# Fitting a nanobody to a YCII-related domain

How can one binder satisfy both oily side chains and polar groups that are comfortable in water? This site on a YCII-related domain-containing protein from Actinomycetes presents both: largely hydrophobic helices and strands, bordered by loops that carry charges and exposed backbone.

Target sequence: MRFMMTVNGGGAPADEQLYAEMGRFVEELTRAGVLLATGGLDRGTHVAASGGKLTLTDGPFTESKEVIVSFALIEVRSKEEAVELAGRFWKIVGDGEGDIRQVFGPDA

Starting nanobody: QLQLVETGGGLVKPGGSLRLSCVVSGFTFDIIYSAWVRQAPGKELEWVSDINRDGSSIYYADSVKGRFTISTDNAKNTLYLQMSSLKPEDTAVYYCARIPGGFLPNSTYWGQGTQVTVSS

Predicted starting complex, target first:
Amino acid sequence: MRFMMTVNGGGAPADEQLYAEMGRFVEELTRAGVLLATGGLDRGTHVAASGGKLTLTDGPFTESKEVIVSFALIEVRSKEEAVELAGRFWKIVGDGEGDIRQVFGPDA
Amino acid sequence: QLQLVETGGGLVKPGGSLRLSCVVSGFTFDIIYSAWVRQAPGKELEWVSDINRDGSSIYYADSVKGRFTISTDNAKNTLYLQMSSLKPEDTAVYYCARIPGGFLPNSTYWGQGTQVTVSS
């Protein structure tokens, strides 16, 4: 089963210890074949299509709790396993919020 | 340890120029983008400009577009704001903001600010 984990903005500043713990967590999951992709996101470009025309505008600032600022795409055996990994993530990070959403695709 | 120090503020006449600098020390994180944010007396914070890590995406507020230029020197961990054609309305405290990358909550690091005063 494949899940998209997302993290909202407005979280507490990371220190060196947190950054190092997260790096080890990411490496562990990558070696296990659990973590397919991860990264931090910038404000991006908003794309709107209407009447065969694209409109491009700058995305919102990443300070808002309404904005997704990082993600992980994971391959696990169950939703319970996905929730356990999220629990480990939030234990490293502390306070914050995000979502776990199942991905349904040709290969998932 | 992480410290952000802004310099280059001061008193300047209208039409003048200043270059602000923001130096990072004690920093071991990968910075994905950086910003300048200002606060004029009695006003809310204004997001002046930002730049991503490789300089491929740059934002300017309409109030400064064409007059201010943001840049980075990644080798020196330094963010710059070149300000020209300064107006009294540009009078504010200017803050440096730095955002690290990775699978993390968004963590903005702020400097102490530097005063810019544009006056006759």

All structures and binding changes here come from a model's predictions of the interface, not from measurements. Residues are numbered sequentially along each chain, without an antibody numbering scheme. Each trial alters the parent, meaning the best design so far, and is compared with it. The binder's three variable loops are CDR1, CDR2 and CDR3.

## Trial 1

Problem: The binder's aspartate 30 goes to glutamate and serine 107 to methionine. Asp30 grazes target Tyr19, while Ser107 rests on target Pro13 and hydrogen-bonds to the backbone of Ala12 and Ala14. What do longer side chains do?

Solution: Predicted binding is reduced, and no reliable pose emerges. Methionine lacks serine's hydroxyl, which may matter, but neither substitution is tested alone.

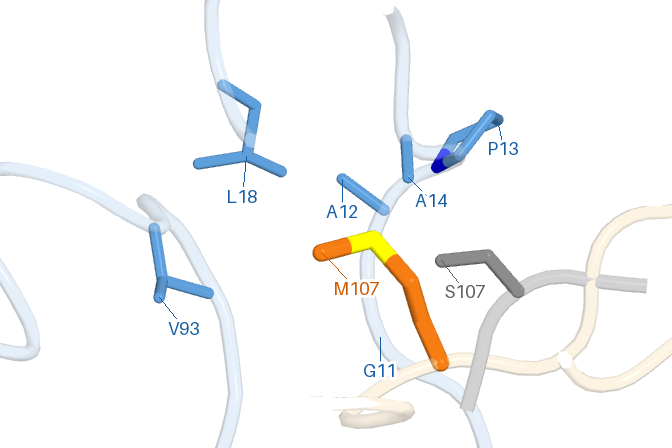
Serine 107 to methionine, with the old side chain gray, the new one orange, and target residues including Ala12, Pro13 and Ala14 blue. Only one of the repeated predictions is pictured each time, with dashes for its possible hydrogen bonds; the text follows the consensus of the predictions, so the two can differ.

## Trial 2

Problem: In CDR3, glycine 101 goes to phenylalanine and threonine 108 to isoleucine. Gly101 brushes target Tyr19, and Thr108 lies against target Glu63. How does added hydrophobicity fare?

Solution: It reduces predicted binding and leaves the pose uncertain. The ring may crowd the loop, or isoleucine may suit a charged neighbor poorly.

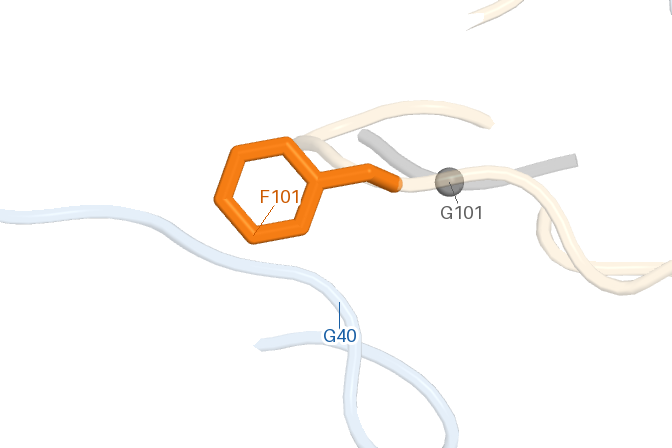
Glycine 101 to phenylalanine, beside target Gly40.

## Trial 3

Problem: Tyrosine 33 goes to aspartate, glycine 101 to proline, leucine 104 to phenylalanine and tyrosine 109 to tryptophan. On the target, Tyr33 meets Asp42, Gly101 skims Tyr19, Leu104 touches Tyr19, Met22 and Ser70, and Tyr109 touches Pro13 and Ala14. What follows?

Solution: Predicted binding is reduced, with no dependable structure. Repulsion from target Asp42 and a stiffened CDR3 are both possible causes.

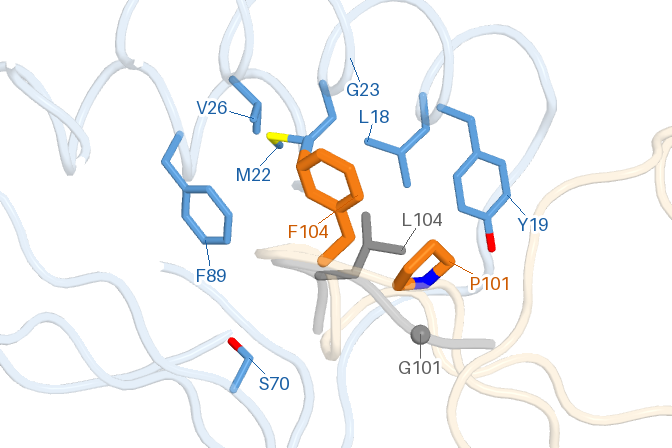
Leucine 104 to phenylalanine and glycine 101 to proline, with target Tyr19, Met22 and Ser70.

## Trial 4

Problem: Tyrosine 33 goes to threonine and asparagine 52 to arginine. Both old residues touch target Asp42, Asn52 only faintly. Does a positive charge nearby help?

Solution: The pair reduces predicted binding. The model cannot place the binder firmly, but losing the aromatic ring may outweigh any charge attraction.

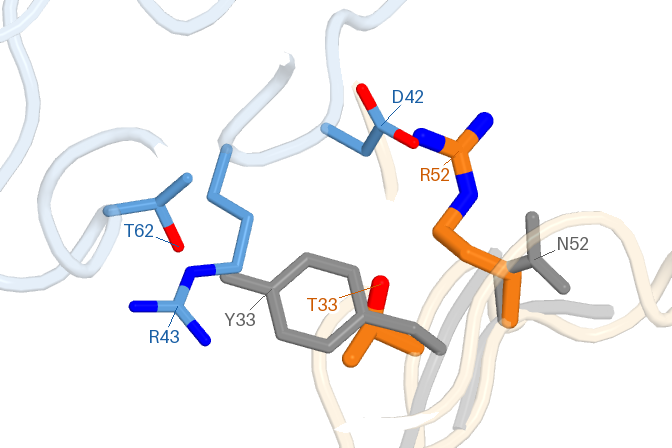
Tyrosine 33 to threonine and asparagine 52 to arginine, laid onto the parent's pose near target Asp42 and Arg43.

## Trial 5

Problem: Aspartate 50 goes to leucine and tyrosine 109 to asparagine. Asp50 forms a salt bridge with target Arg43, and Tyr109 covers target Pro13 while hydrogen-bonding to the Ala14 backbone. What is the effect?

Solution: Predicted binding is reduced and the pose is unresolved. Leucine cannot form the salt bridge, and asparagine offers less surface, so either could be responsible.

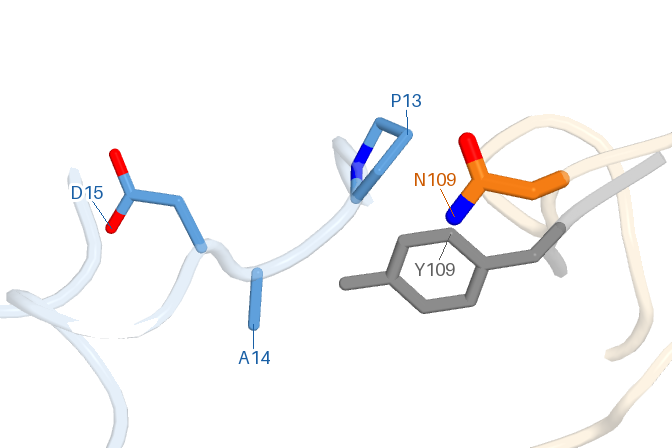
Tyrosine 109 to asparagine, laid onto the parent's pose by target Pro13, Ala14 and Asp15.

## Trial 6

Problem: In CDR3, isoleucine 99 goes to lysine and glycine 101 to asparagine. Ile99 has no lasting contact, and Gly101 only just reaches target Tyr19. How do polar replacements fare?

Solution: Predicted binding is improved, and both substitutions carry forward. Asn101 hydrogen-bonds to the backbone of target Gly40, as does the backbone of binder Gly102. Lys99 lightly touches target Leu41 and Val69. The new bonds plausibly fasten CDR3 to the target's strand.

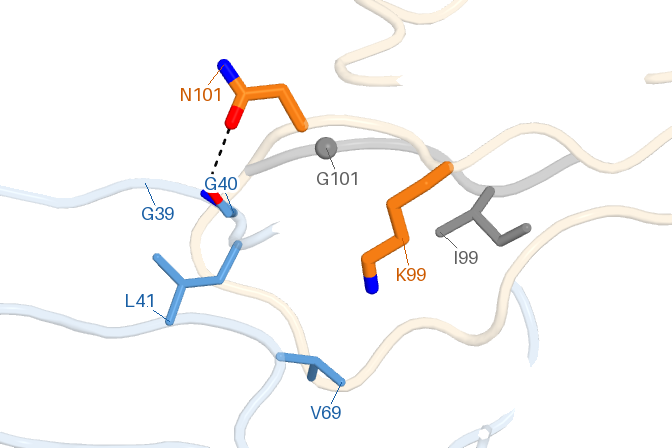
Glycine 101 to asparagine and isoleucine 99 to lysine, with target Gly40, Leu41 and Val69.

## Trial 7

Problem: Isoleucine 32 goes to tyrosine and proline 105 to methionine. Ile32 sits on target Gly40 and Leu41. Pro105 contacts target Val7 and Val93 and shares a backbone hydrogen bond with Gly11. Do larger residues suit these places?

Solution: Here they reduce predicted binding, giving no trustworthy pose. Added bulk or the loss of proline's rigidity may disturb the fit.

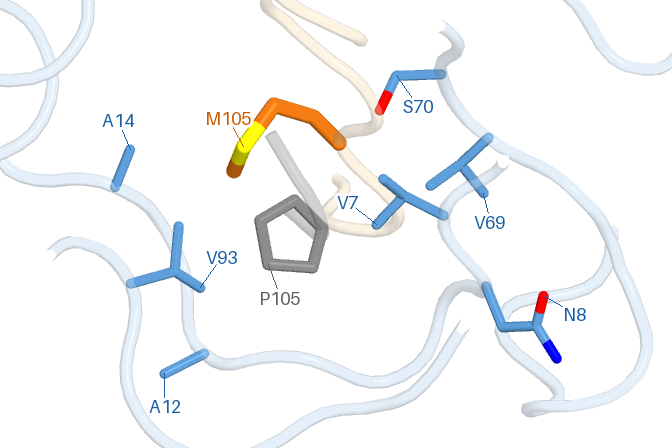
Proline 105 to methionine, laid onto the parent's pose near target Val7 and Val93.

## Trial 8

Problem: Glycine 102 goes to leucine and proline 105 to methionine. Their backbones bond to target Gly40 and Gly11, respectively. What does this pairing do?

Solution: Predicted binding is reduced, and the placement is doubtful. Glycine and proline have unusual backbone preferences, so this parent's loop shape may depend on them.

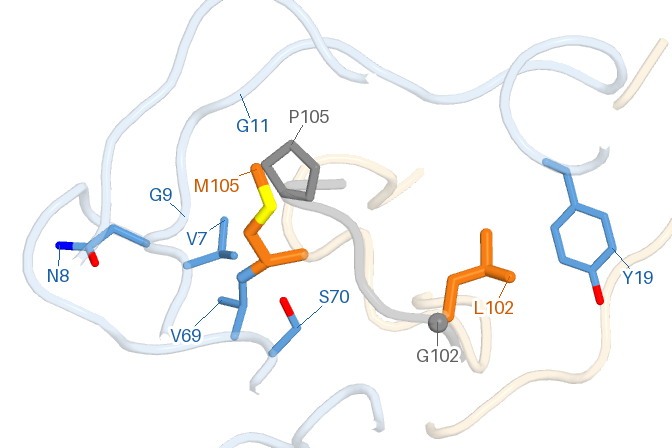
Proline 105 to methionine and glycine 102 to leucine, with target Val7, Gly11 and Tyr19.

## Trial 9

Problem: Phenylalanine 29 goes to tyrosine and proline 100 to glycine. Phe29 leans on target Tyr19, and Pro100 has no regular partner. What come of an added hydroxyl and a looser backbone?

Solution: They improve predicted binding and join the parent. Tyr29 keeps the contact with target Tyr19 and hydrogen-bonds to the Ala14 backbone. Gly100 hardly touches the target, but neighboring Lys99 now bonds to the backbone of target Leu41 and Val69, perhaps helped by the added flexibility.

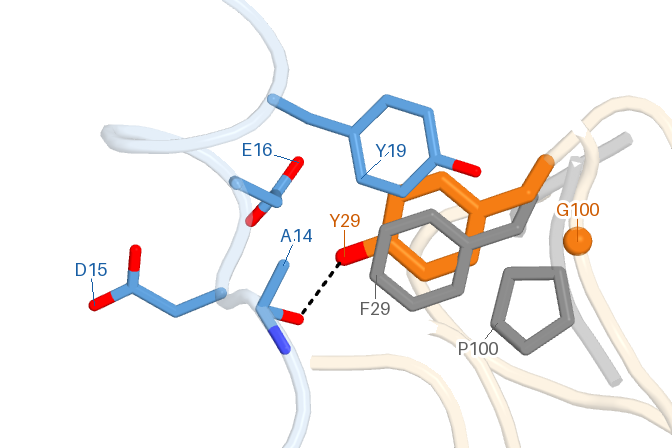
Phenylalanine 29 to tyrosine and proline 100 to glycine, near target Ala14 and Tyr19.

## Trial 10

Problem: Alanine 35 goes to tryptophan, asparagine 101 to isoleucine, and phenylalanine 103 and leucine 104 both to serine. Ala35 touches target Phe61, and Asn101 bonds to target Tyr19 and Gly40. Phe103 and Leu104 lie among target residues including Val7, Leu18, Met22 and Phe89. How does the variant compare?

Solution: Predicted binding is greatly reduced, with no credible pose. Small, polar serines probably leave the hydrophobic pocket unfilled, although the other substitutions may contribute.

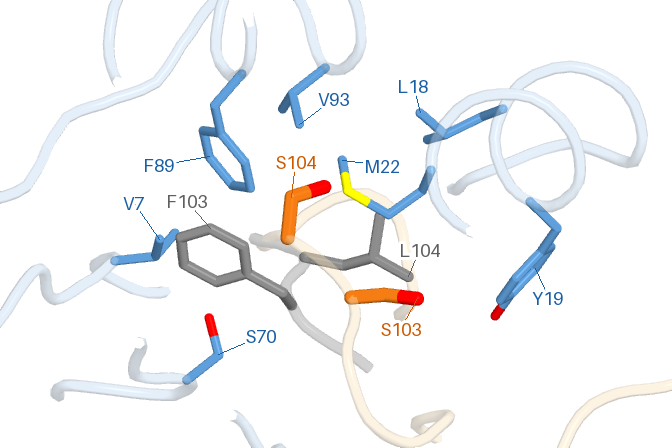
Phenylalanine 103 and leucine 104 to serine, with target Val7, Met22 and Phe89.

## Trial 11

Problem: Isoleucine 32, resting on target Gly40 and Leu41, goes to tyrosine. What does this substitution do alone?

Solution: It reduces predicted binding. Tyr32 finds no stable contact, and Lys99 loses its bonds to the target backbone. The ring seems to fit poorly in this parent's arrangement.

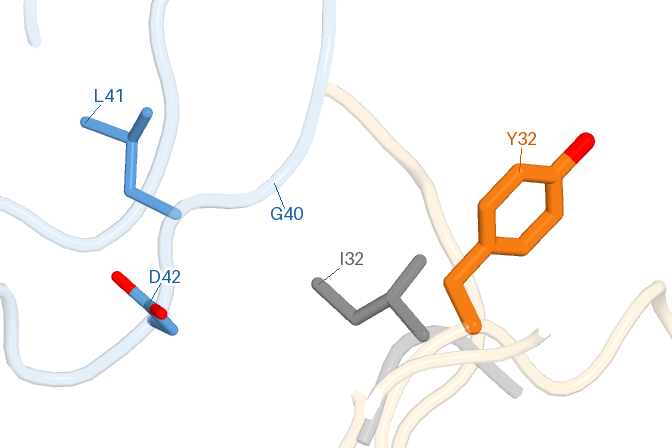
Isoleucine 32 to tyrosine, by target Gly40, Leu41 and Asp42.

## Trial 12

Problem: Tyrosine 33 goes to glutamate and lysine 99 to glycine. Tyr33 contacts target Asp42 and Phe61. Lys99 bonds to target Leu41 and Val69 and forms a salt bridge with Glu63. How does a more negative binder fare?

Solution: Predicted binding is reduced. Glu33 gains a salt bridge with target Arg43 but sits near the like charge of Asp42, and Gly99 holds no contact. Repulsion and lost hydrogen bonds may outweigh the gain.

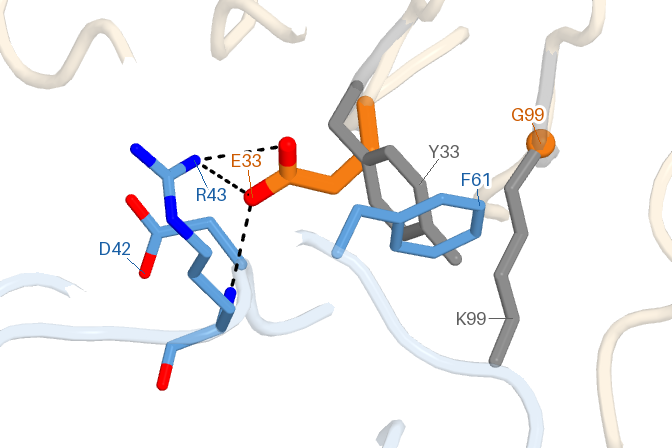
Tyrosine 33 to glutamate and lysine 99 to glycine, with the parent laid onto the new pose near target Asp42, Arg43 and Phe61.

## Trial 13

Problem: Aspartate 30 goes to valine. In this parent, Asp30 has no persistent contact with the target. Does the substitution matter?

Solution: Predicted binding is improved, so valine stays. Val30 also lacks a steady contact, though binder Asn52 now hydrogen-bonds to target Asp42 and binder Tyr59 touches target Gly59. Contacts at position 30 do not explain the result.

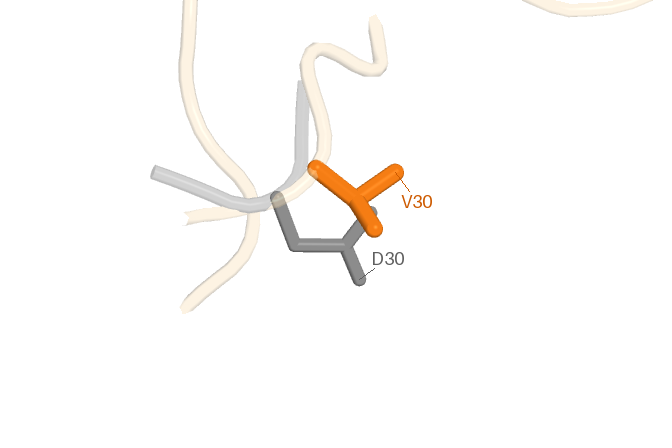
Aspartate 30 to valine, with no target residue close enough to draw.

## Trial 14

Problem: Isoleucine 32 goes to methionine, tyrosine 33 to glutamine, lysine 99 to tryptophan and asparagine 106 to valine. Ile32 and Tyr33 cover target Gly40 through Arg43. Lys99 bonds to the target backbone at Leu41 and Val69, and Asn106 does so at Gly11 and Ala14. What happens?

Solution: Predicted binding is sharply reduced, and no clear pose remains. Losing polar side chains that suit exposed backbone is a plausible part of the cause.

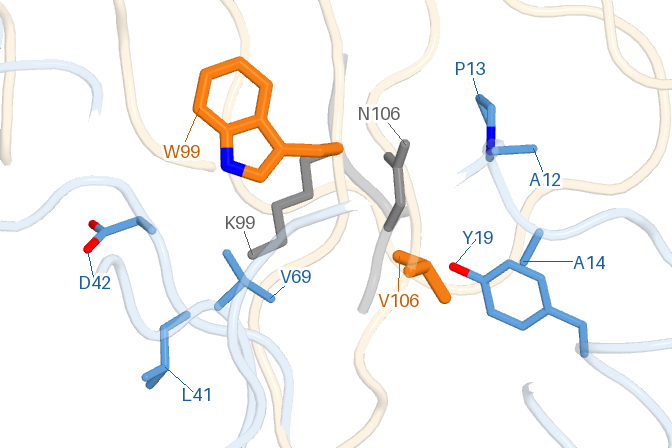
Asparagine 106 to valine and lysine 99 to tryptophan, laid onto the parent's pose with target Ala14, Leu41 and Val69.

## Trial 15

Problem: Tyrosine 29 goes to phenylalanine, tyrosine 33 and lysine 99 both to glutamate, and asparagine 101 to glycine. On the target, Tyr29 touches Tyr19, Tyr33 meets Asp42 and Arg43, Lys99 bonds to Leu41 and Val69, and Asn101 bonds to Tyr19 and Gly40. What is the net effect?

Solution: The set greatly reduces predicted binding. Glu99 forms a salt bridge with target Arg43, but binder Asp50 loses its own. Glu33 lies near target Asp42, and Gly101 lacks asparagine's bonds. The new acids may simply compete for one arginine while adding repulsion.

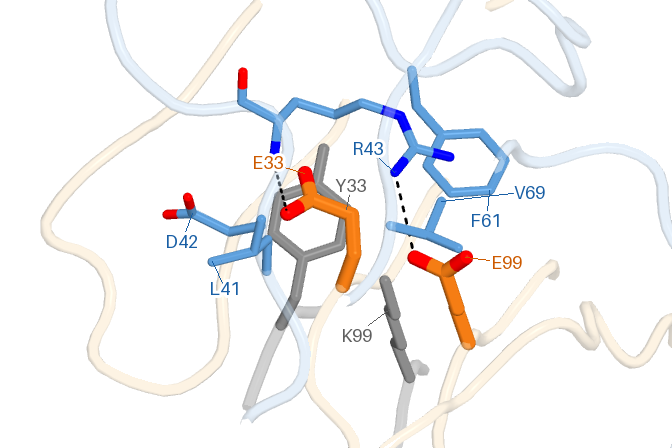
Tyrosine 33 and lysine 99 to glutamate, around target Asp42, Arg43 and Phe61.

## Trial 16

Problem: Isoleucine 32 goes to tyrosine, asparagine 52 to serine, glycine 102 to leucine and proline 105 to methionine. On the target, Ile32 touches Gly40 and Leu41, Asn52 bonds to Asp42, Gly102 bonds to Gly40, and Pro105 meets Val7, Gly10 and Val93. How do these substitutions behave together?

Solution: Predicted binding is improved, and all four are kept. The pose shifts. Leu102 lies against target Tyr19 and Met22, and Met105 reaches these as well as Ala14, Leu18, Phe89 and Val93. Binder Leu104 takes over the site where Phe103 began, while Phe103 moves toward target Phe25, Val26, Leu29 and Leu35. Tyr32 hydrogen-bonds to the backbone of target Leu41, and Ser52 has no steady partner.

Fuller hydrophobic packing probably explains the gain. Three of these substitutions appear in variants with reduced predicted binding in trials 7, 8 and 11, so their value seems to depend on the combination or on the changed parent.

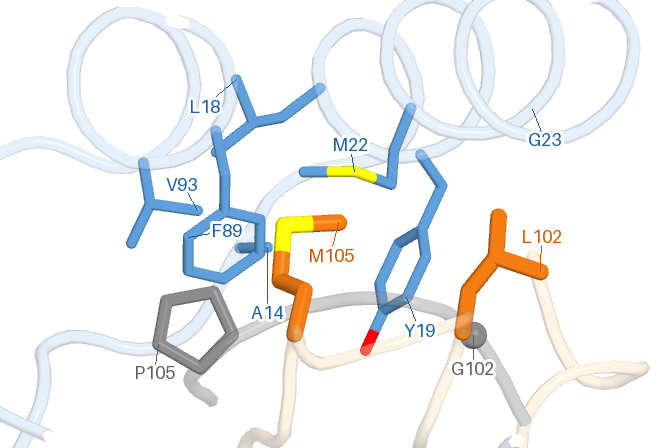
Proline 105 to methionine and glycine 102 to leucine, with the previous parent laid onto the new pose near target Tyr19, Met22 and Phe89.

## Trial 17

Problem: Phenylalanine 27 goes to histidine and phenylalanine 103 to valine. Phe27 touches target Glu16 and Tyr19, and Phe103 nestles among target residues including Met22, Val26, Leu35 and Ala72. Can smaller residues serve?

Solution: Predicted binding is strongly reduced, without a reliable pose. Valine probably underfills the pocket, though histidine may share the blame.

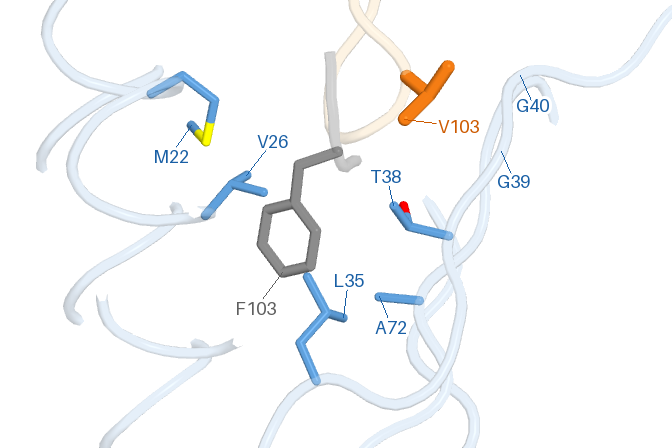
Phenylalanine 103 to valine, among target Met22, Val26, Leu35 and Ala72.

## The resulting design

The best design comes from trial 16, and its predicted binding is greatly improved over the start. It carries Tyr29, Val30, Tyr32, Ser52, Lys99, Gly100, Asn101, Leu102 and Met105, and its interface is modelled with confidence.

Final sequence: QLQLVETGGGLVKPGGSLRLSCVVSGFTYVIYYSAWVRQAPGKELEWVSDISRDGSSIYYADSVKGRFTISTDNAKNTLYLQMSSLKPEDTAVYYCARKGNLFLMNSTYWGQGTQVTVSS

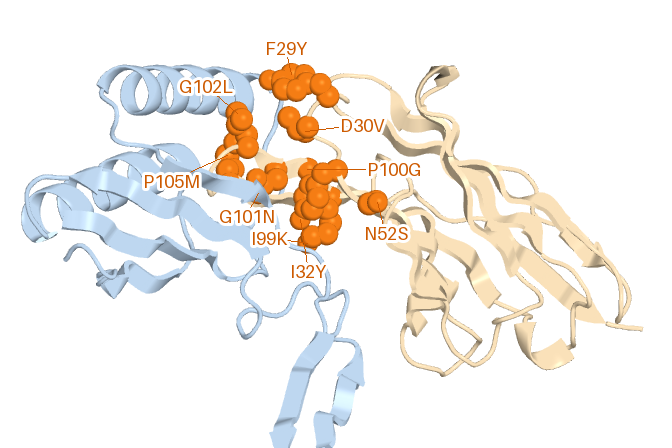
The final complex, with the target pale blue, the binder pale orange and side chains that differ from the start as orange spheres.

## What this target wants

The predictions favor large hydrophobic side chains at binder positions 102 to 105. Leucine, phenylalanine, leucine and methionine together fill the space between the target's helices and strands, around Met22, Ala72 and Phe89.

Around that core, they favor hydrogen-bonding groups facing the target backbone, as binder Tyr32, Asn106, Ser107 and Tyr109 provide. Lys99 and Asn101 are favored as a pair, although their contacts change with the pose. Binder Asp50 pairs with target Arg43, binder Tyr33 and Trp47 lie against target Phe61, and binder Phe27 covers target Tyr19.

The predictions argue against shrinking the core residues or making them polar, and against an acid at position 33, beside target Asp42. These warnings come from grouped substitutions, so they remain inferences. A substitution disfavored in one setting, such as tyrosine at position 32, may still fit when its neighbors and the pose change.